Interface swaps in an antibody Fv against a HicB-like antitoxin

The target is a bacterial protein containing a HicB-like antitoxin domain.

Target sequence: MKYAVVFEKAANNWGTYVPDLPGCITTAPTLEDARRLIAEAIEFHIEGLRLHGYPVPAPIAVAETVEVKAA

Starting Fv, with heavy (HC) and light (LC) chains each numbered sequentially: VH: QVELVQSGAEVKKPGESLKISCKGSGYTRKLRQVGWVRQAPGKGLEWMGIIFFVISYARYSPSFQGQVTISADKSISTAYLQWSSLKASDTAMYYCARAGGPFSRGGLEYWGQGTLVTVSS VL: DIALTQPASVSGSPGQSITISCTGTSSDVGFWKYISWYQQHPGKAPKLMIYEVSKRLSGVSNRFSGSKSGNTASLTISGLQAEDEADYYCSSPILFENRYVFGGGTKLTVL

Here is the predicted structure of the unmutated complex.
Amino acid sequence: MKYAVVFEKAANNWGTYVPDLPGCITTAPTLEDARRLIAEAIEFHIEGLRLHGYPVPAPIAVAETVEVKAA
Amino acid sequence: QVELVQSGAEVKKPGESLKISCKGSGYTRKLRQVGWVRQAPGKGLEWMGIIFFVISYARYSPSFQGQVTISADKSISTAYLQWSSLKASDTAMYYCARAGGPFSRGGLEYWGQGTLVTVSS
Amino acid sequence: DIALTQPASVSGSPGQSITISCTGTSSDVGFWKYISWYQQHPGKAPKLMIYEVSKRLSGVSNRFSGSKSGNTASLTISGLQAEDEADYYCSSPILFENRYVFGGGTKLTVL
């Protein structure tokens, strides 16, 4: 399965969330660490959902960048 | 079927070092992460910090930053809490705990039995 | 920073309902989506009862229920029993900091 992820740069770290998995959020000191940590967190989130008898949301979100003109 | 087993009680003097452990037992899956919680005698629960095994990354509550070291050995599914120089105020029960899902999903579903640390002259 | 305030103690008689409150010091209500409640009997590790505000962990009696309104979460115990006498803690994750905050705890006495 492939889930879209969003990395947000903060003052001192990177916050990461998964649009299709509400509450699947992590932080890490670098973007490289954020990538590794969110991959683990997605697996853990799915494991937790299955363990407690909840459905696993399908990966339906797509993330893209769109070029715009700003003043 | 997830069980966290902690090392035994410790009696120490101020200035001594200490490393206590928390081992995942009965697992067929990765431990993934472990948090540490302090409870001083007659007091409430205090979050100390967490270790993420995949990147060996520890994160601390502000009041514990620089006061303890949280580490892990992924190969034996074990987390550690370590002091370089104990103080009498470190006398407390120390629990390891693990969420049933990623940090923001839920509560701490699995708890170790606790390790009592007594620091006295 | 977020602090969680609980009453120091509450009491009730067998068969009654009681409510334990957990109030945040911040208007950051988004964090209240993931409030958890723990029960701790003397000499025992805490036990997770409620997570995500109102979800009971498997094996927890339906006499325990959780809710929230504004920046206050509530644990309600109906049909109070002697074994419910324990300390109760709320907790909240601090999103984007990889840490938890616990409330100060509430001692429940069953009279």
């Amino acid at each position: 399965m492939k889930y879209a992820v969003v990395f947000e740069k903060a003052a001192n770290n990177w916050g990461t969330y998964v649009p299709d998995l509400p509450g699947c959020i992590t932080t890490a000191p670098t973007l490289e660490d954020a990538r590794r940590l969110i991959a683990e967190a997605i697996e853990f989130h799915i494991e937790g959902l299955r363990l407690h008898g909840y459905p696993v949301p399908a990966p339906i979100a797509v993330a893209e960048t769109v070029e715009v003109k700003a003043a | 079927q997830v069980e966290l087993v902690q090392s035994g009680a410790e009696v120490k003097k101020p200035g001594e070092s200490l490393k206590i452990s928390c081992k995942g037992s009965g697992y067929t899956r990765k431990l993934r992460q472990v948090g540490w919680v302090r409870q001083a005698p007659g007091k409430g629960l205090e979050w100390m910090g967490i270790i993420f095994f995949v990147i060996s990354y520890a994160r601390y509550s502000p009041s514990f930053q620089g006061q303890v070291t949280i580490s892990a050995d992924k190969s034996i599914s074990t987390a550690y809490l370590q002091w370089s120089s104990l103080k009498a105020s470190d006398t407390a029960m120390y629990y390891c705990a693990r969420a049933g899902g990623p940090f923001s999903r839920g509560g701490l579903e699995y708890w170790g039995q606790g390790t009592l640390v007594t620091v006295s002259s | 920073d977020i602090a969680l305030t609980q009453p120091a103690s509450v009491s009730g008689s067998p068969g009654q309902s009681i409510t334990i409150s957990c109030t945040g010091t911040s208007s950051d209500v988004g964090f209240w989506k993931y409030i958890s409640w723990y029960q701790q009997h003397p000499g025992k590790a805490p036990k997770l009862m409620i997570y995500e505000v109102s979800k009971r962990l498997s094996g927890v009696s339906n006499r325990f229920s959780g809710s929230k309104s504004g920046n206050t979460a509530s644990l309600t115990i109906s049909g109070l029993q002697a074994e419910d006498e324990a300390d109760y803690y709320c907790s909240s994750p601090i999103l984007f900091e990889n840490r938890y905050v616990f409330g100060g705890g509430t001692k429940l006495t069953v009279l």

Every structure and effect on binding described here comes from computation, not experiment.

1. The first variant combines HC p.Arg105Ala with LC p.Lys33Asn/p.Asn98Gln. HC Arg105 rests against target His45, LC Lys33 has no lasting contact, and LC Asn98 hydrogen-bonds to target Thr27. With these swaps present, predicted binding is enhanced, and this becomes the working design. HC Ala105 only grazes target Gly23 and His45, LC Asn33 stays unengaged, and LC Gln98 lies against target Thr26 and Thr27. The longer amide may cover that strand better, but no swap can be credited alone.

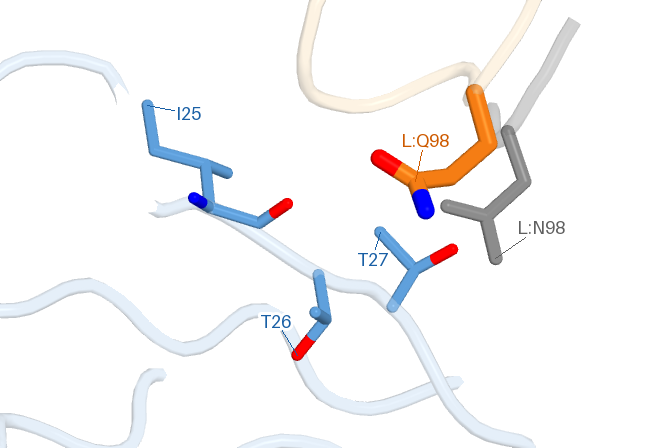
LC p.Asn98Gln beside target Ile25, Thr26 and Thr27, with the old side chain gray, the new one orange and target residues blue. Throughout, dashed lines are the polar contacts of just the one model drawn; some don't hold up in repeat predictions, and the text doesn't count them.

2. HC p.Pro102Tyr replaces a CDR-H3 proline that sits on Phe44 and His45 of a target helix. Following this swap, modelled binding improves, and it is kept. The tyrosine retains both contacts and adds target Ile25, Thr26 and Ala41, although HC Ser104 loses its hydrogen bond to target Gly23. A large ring spanning strand and helix probably buries more surface.

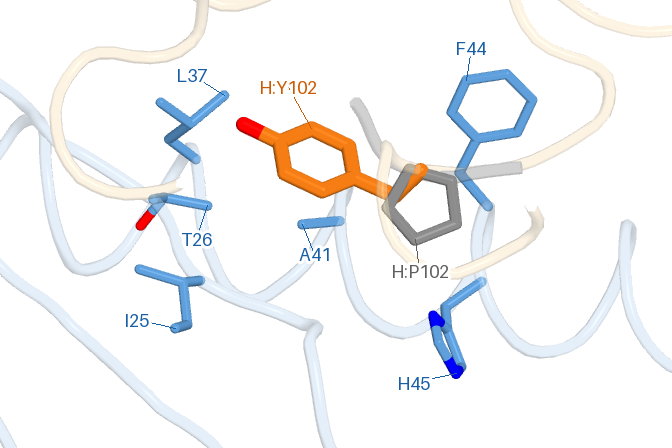
HC p.Pro102Tyr with target Ile25, Thr26, Ala41, Phe44 and His45.

3. Next is HC p.Val54Gln/p.Arg59Thr with LC p.Lys55Leu. HC Val54 contacts target Leu37 and Glu40 and has a backbone hydrogen bond to Arg36. HC Arg59 touches target Thr27, and LC Lys55 touches target Tyr54. Set against the working design, this is predicted to be a far weaker binder, so it is dropped. No reliable pose emerges, leaving the cause open, though a polar glutamine may suit valine's partly hydrophobic site poorly.

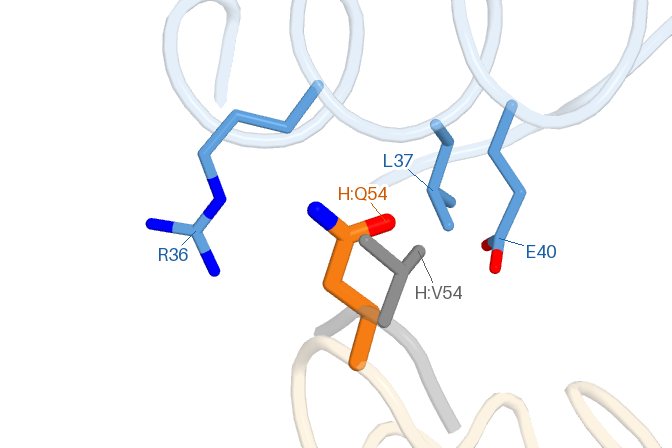
HC p.Val54Gln with target Arg36, Leu37 and Glu40.

4. In HC p.Arg29Tyr/p.Ser104Met, the outgoing arginine leans on target Glu47 and the serine brushes target His45. With both swaps, computed binding is stronger, and they are carried forward. Neither new residue holds a target contact, but their neighbours change. HC Lys30 and Arg98 gain salt bridges to target Glu43 and Glu47, respectively, and HC Ala99 meets target Phe44. HC Tyr102 now lies along target His45, Gly48 and Leu49, while HC Phe103 covers much of its former site. The benefit is probably indirect, through loop shape.

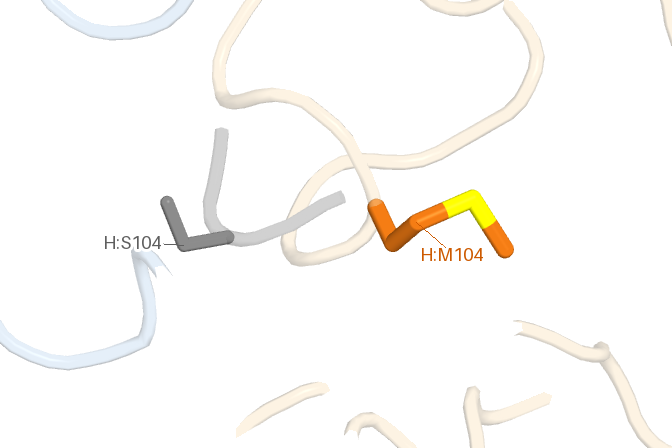
HC p.Ser104Met, with the old binder overlaid on the new pose and no target residue close enough to draw.

5. HC p.Met104Pro replaces that non-contacting methionine. After the swap, predicted binding falls sharply, so methionine stays. The proline skims target Gly23 and Ile25. HC Lys30 loses its bridge to target Glu43, HC Tyr102 its backbone hydrogen bond with target Phe44, and HC Phe103 its contact with target Leu37. Proline's restricted backbone likely distorts CDR-H3.

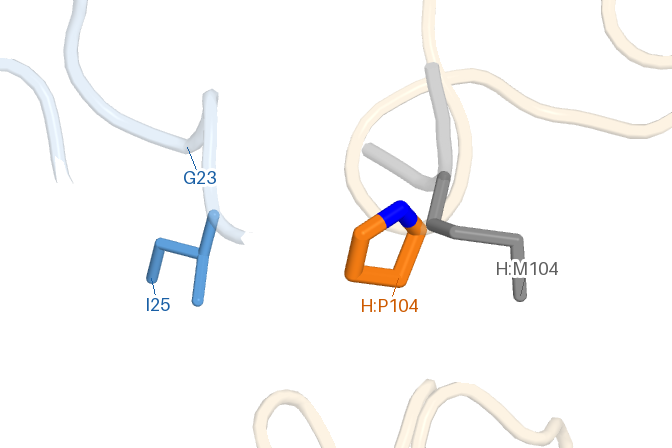
HC p.Met104Pro with target Gly23 and Ile25.

6. This variant joins HC p.Phe52Tyr/p.Tyr102Phe and LC p.Leu95Trp. HC Phe52 touches target Leu37, HC Tyr102 hydrogen-bonds to the backbone of target Phe44 and Gly48, and LC Leu95 covers target Gly23 and Ile25. It is modelled as a much weaker binder than the working design and is discarded. HC Tyr52 and LC Trp95 keep the same partners, while HC Phe102 reaches target His52 but lacks both hydrogen bonds. LC Gln98 also loses hold of target Thr27, perhaps because the tryptophan crowds CDR-L3.

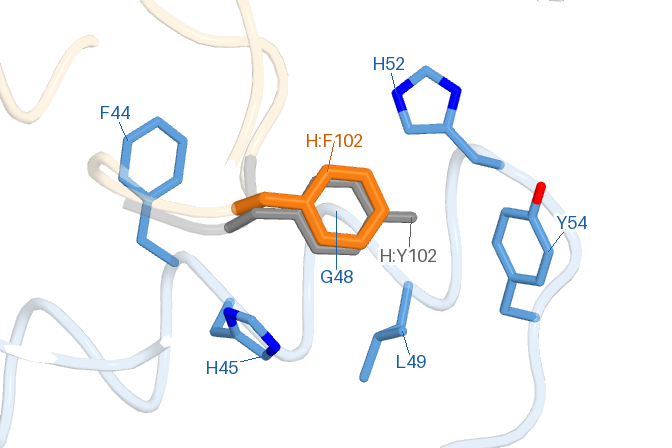
HC p.Tyr102Phe with target Phe44, His45, Gly48, Leu49 and His52.

7. HC p.Tyr29Arg restores the starting residue at a CDR-H1 position with no stable target contact. In its presence, predicted binding appears unaffected, and the working design keeps tyrosine. The arginine finds no partner either, which suggests that HC Met104 supplies most of the gain in variant 4.

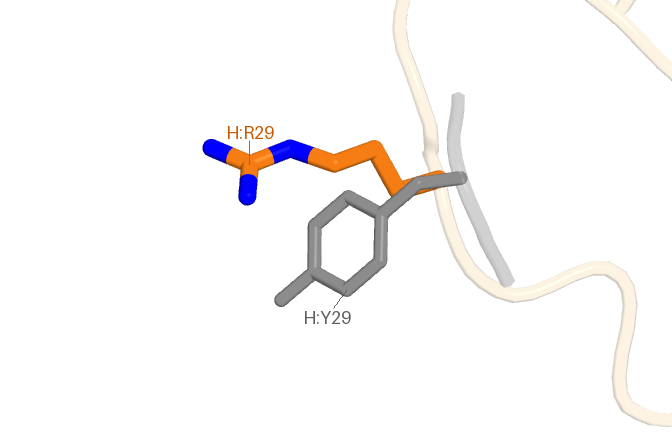
HC p.Tyr29Arg, with no target residue near enough to draw.

8. HC p.Gly101Ser/p.Ala105Arg comes with LC p.Gln98Asn. HC Gly101 lightly touches target Phe44 and Gly48, HC Ala105 sits on target Gly23, and LC Gln98 covers target Thr26 and Thr27. Following these swaps, computed binding is greatly reduced, and none is kept. HC Ser101 meets target Gly48 and His52, HC Arg105 reaches target Pro22, Gly23 and His45, and LC Asn98 hydrogen-bonds to target Thr27. However, the two salt bridges and the HC Ala99 contact gained in variant 4 disappear. Larger side chains may push CDR-H3 out of that arrangement.

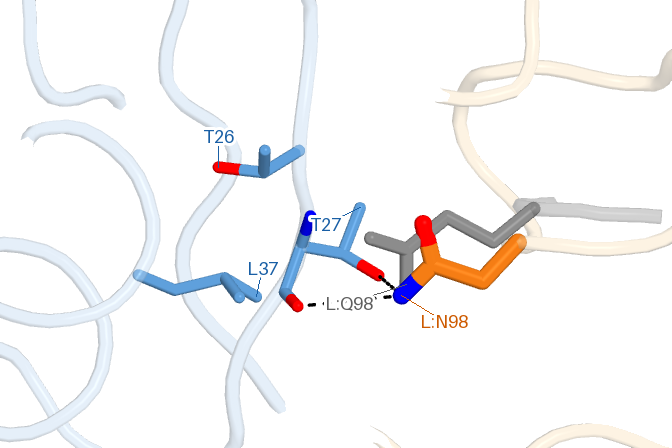
LC p.Gln98Asn with target Thr26, Thr27 and Leu37.

9. Here HC p.Tyr102Phe accompanies LC p.Leu57Pro/p.Gln98Asn. HC Tyr102 lies along the target helix, LC Leu57 grazes target His52, and LC Gln98 rests on the target strand. Compared with the working design, the variant is expected to bind far more weakly and is set aside. HC Phe102 keeps the backbone bond with target Phe44 but lacks the one to Gly48, and LC Pro57 makes no steady contact. LC Asn98 bonds to target Thr27 without glutamine's packing. That swap also occurs in variant 8, making it a suspect, though it is never isolated.

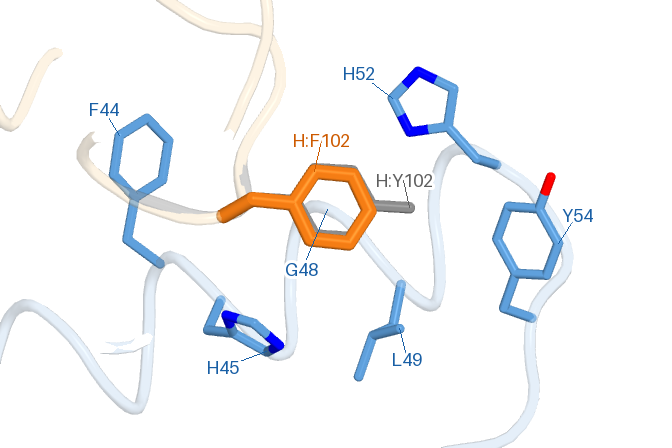
HC p.Tyr102Phe beside target Phe44, His45, Gly48, Leu49 and His52.

10. HC p.Lys30Asp/p.Arg32Gly changes two CDR-H1 residues that form salt bridges with target Glu40 and Glu43. The arginine also pairs with target Glu47 and leans on Phe44. With these swaps, predicted binding is severely diminished, and both are rejected. The complex cannot be modelled with confidence. Removing two positive charges and placing a negative one opposite an acidic helix face is the likely cause.

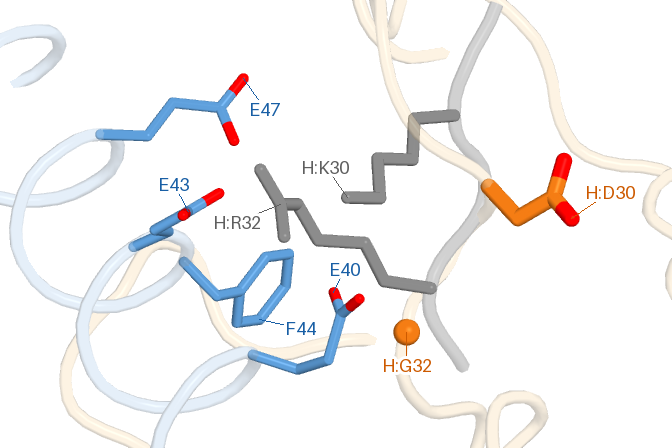
HC p.Lys30Asp/p.Arg32Gly with target Glu40, Glu43, Phe44 and Glu47.

11. LC p.Tyr100Phe removes a hydroxyl from a CDR-L3 residue with no persistent target contact. After this swap, modelled binding is reduced, so tyrosine stays. The phenylalanine is also unengaged, yet HC Arg98 loses its bridge to target Glu47, and HC Ala99 and Tyr102 lose interactions with target Phe44. Direct contacts do not explain this, but the hydroxyl may help support CDR-H3.

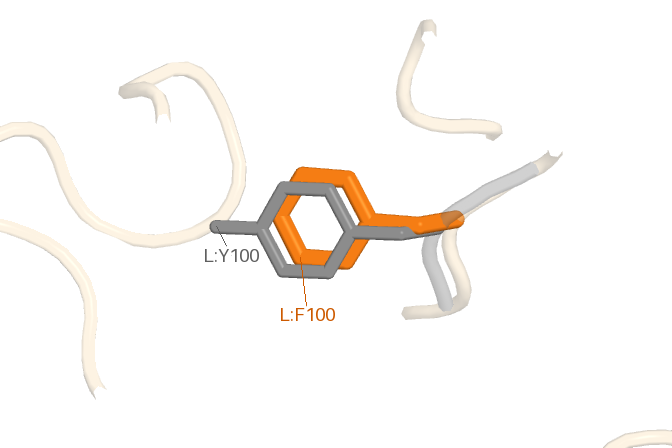
LC p.Tyr100Phe, with no target residue within drawing range.

12. HC p.Phe103Tyr/p.Glu109Asp alters two CDR-H3 residues. The phenylalanine nestles among target Thr26, Leu37, Ala41 and Phe44, and the glutamate hydrogen-bonds to target His52. Against the working design, this is a far weaker predicted binder and is dropped. There is no trustworthy pose to inspect. A hydroxyl may be costly in that mostly nonpolar site, or aspartate may be too short to reach the histidine.

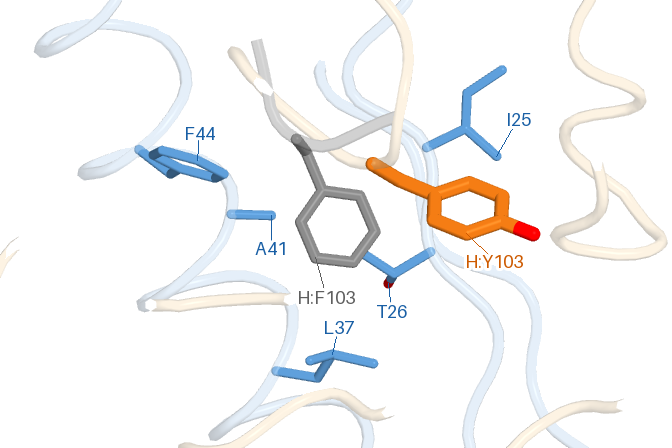
HC p.Phe103Tyr overlaid on the earlier pose, with target Thr26, Leu37, Ala41 and Phe44.

13. In HC p.Tyr57Asn/p.Arg59Tyr/p.Gly100Asp, the old tyrosine covers target Ala28 and Pro29, and the arginine just reaches target Thr27. The glycine skirts target Phe44, Gly48, Leu51 and His52. With all three swaps, computed binding drops steeply, and the working design stands. No dependable pose results. Aspartate may lack room and would add negative charge near target Glu47, but losing the tyrosine ring could also matter.

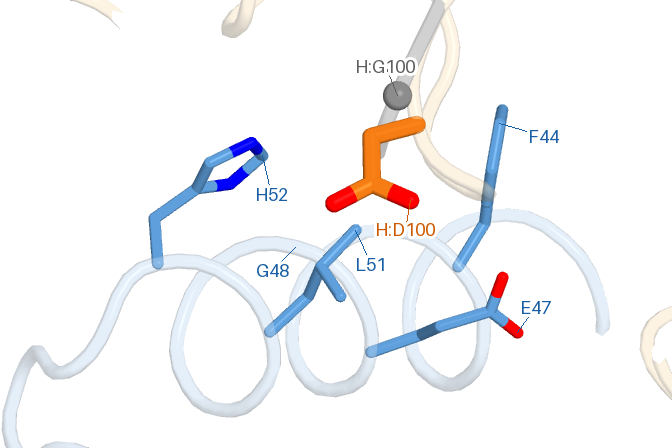
HC p.Gly100Asp overlaid on the earlier pose, with target Phe44, Glu47, Gly48, Leu51 and His52.

14. HC p.Arg59Phe/p.Tyr102Gln replaces the arginine near target Thr27 and the tyrosine on target His45, Gly48 and Leu49. Following these swaps, predicted binding is essentially unaltered, and they are not adopted. HC Phe59 settles against target Thr27. HC Gln102 keeps target His45, Leu49 and the backbone bond with Phe44, while HC Lys30 loses target Glu43 and HC Ile55 loses target Arg36. The ring at HC 102 and its bond to target Gly48 thus seem dispensable, unless HC Phe59 compensates.

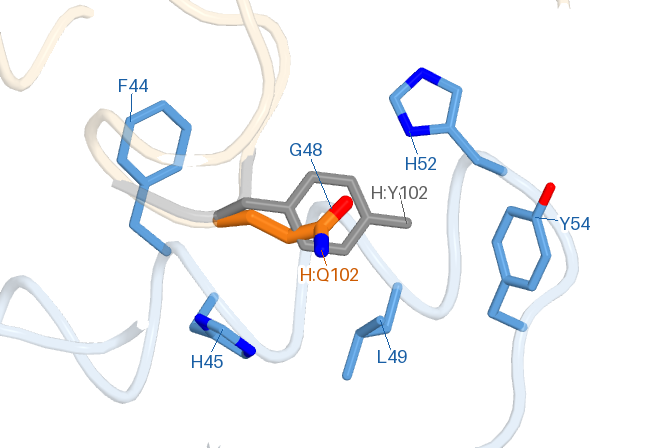
HC p.Tyr102Gln with target Phe44, His45, Gly48 and Leu49.

15. HC p.Tyr57Asn now comes alone, replacing the CDR-H2 ring on target Ala28 and Pro29. Beside the working design, it is modelled as a much weaker binder, so tyrosine is retained. The asparagine holds no contact, and LC Leu95 slips off target Gly23. Aromatic rings stack well on proline, so this contact is probably an anchor, and its loss could be enough to explain variant 13.

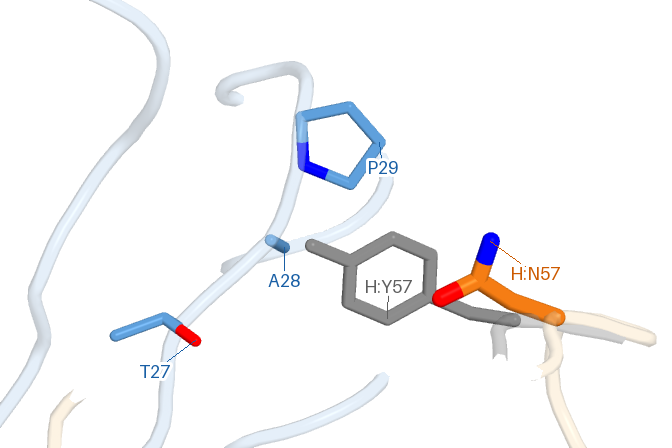
HC p.Tyr57Asn with target Thr27, Ala28 and Pro29.

16. HC p.Lys30Tyr/p.Ile55Arg/p.Ala99Phe replaces the lysine paired with target Glu40 and Glu43, the isoleucine on target Asp33, Arg36 and Leu37, and the alanine on target Phe44. With these swaps present, expected binding is greatly diminished, and none is kept. No credible pose is found. Lost salt bridges, repulsion from target Arg36 and crowding at target Phe44 are all plausible causes.

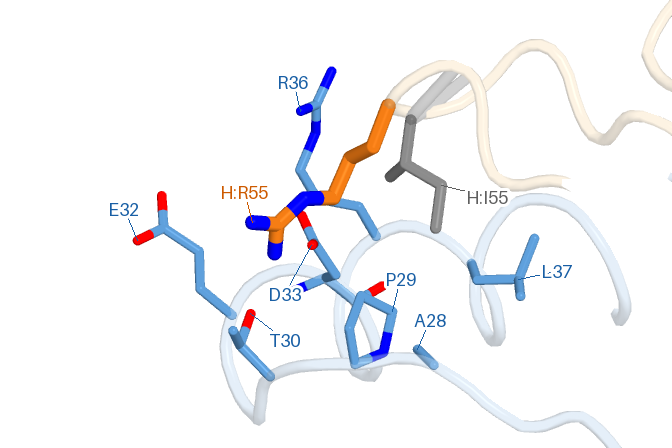
HC p.Ile55Arg overlaid on the earlier pose, with target Glu32, Asp33, Arg36 and Leu37.

The best design overall is variant 4, which carries HC p.Arg29Tyr/p.Pro102Tyr/p.Ser104Met/p.Arg105Ala and LC p.Lys33Asn/p.Asn98Gln. It is predicted to bind far better than the starting Fv, with moderate confidence in the modelled interface.

Final sequence: VH: QVELVQSGAEVKKPGESLKISCKGSGYTYKLRQVGWVRQAPGKGLEWMGIIFFVISYARYSPSFQGQVTISADKSISTAYLQWSSLKASDTAMYYCARAGGYFMAGGLEYWGQGTLVTVSS VL: DIALTQPASVSGSPGQSITISCTGTSSDVGFWNYISWYQQHPGKAPKLMIYEVSKRLSGVSNRFSGSKSGNTASLTISGLQAEDEADYYCSSPILFEQRYVFGGGTKLTVL

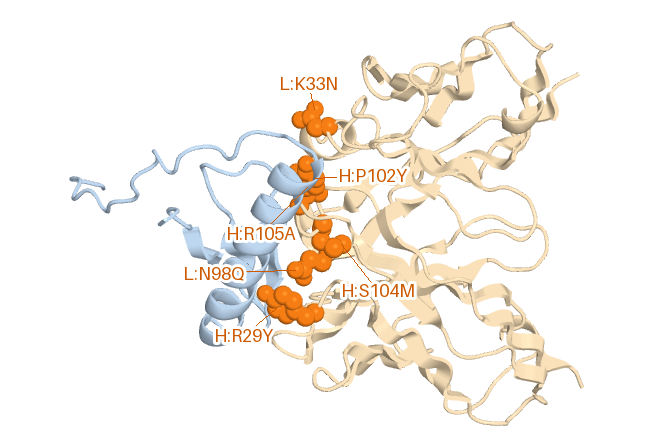
The final complex, with the target pale blue, the binder pale orange and side chains that differ from the start as orange spheres.

For this target, the predictions favor positive charge at HC 30, 32 and 98, facing target Glu40, Glu43 and Glu47. They also favor an aromatic ring at HC 57 over target Ala28 and Pro29, and nonpolar side chains at HC 52, 54, 55 and 103 around target Leu37. Of these, only HC Tyr57 is tested alone. At HC 102, tyrosine is preferred to proline, and glutamine appears tolerable alongside HC Phe59. Along the target strand, the favored design uses LC Leu95, Phe96 and Gln98.

Loop support seems to matter too, since HC Met104 and LC Tyr100 are favored without steady target contacts, whereas HC 29 accepts tyrosine or arginine. The predictions argue against proline at HC 104, asparagine at HC 57 and phenylalanine at LC 100. Less certainly, because those swaps come in groups, they also argue against stripping positive charge from HC 30 and 32 or enlarging the small residues at HC 99, 100, 101 and 105.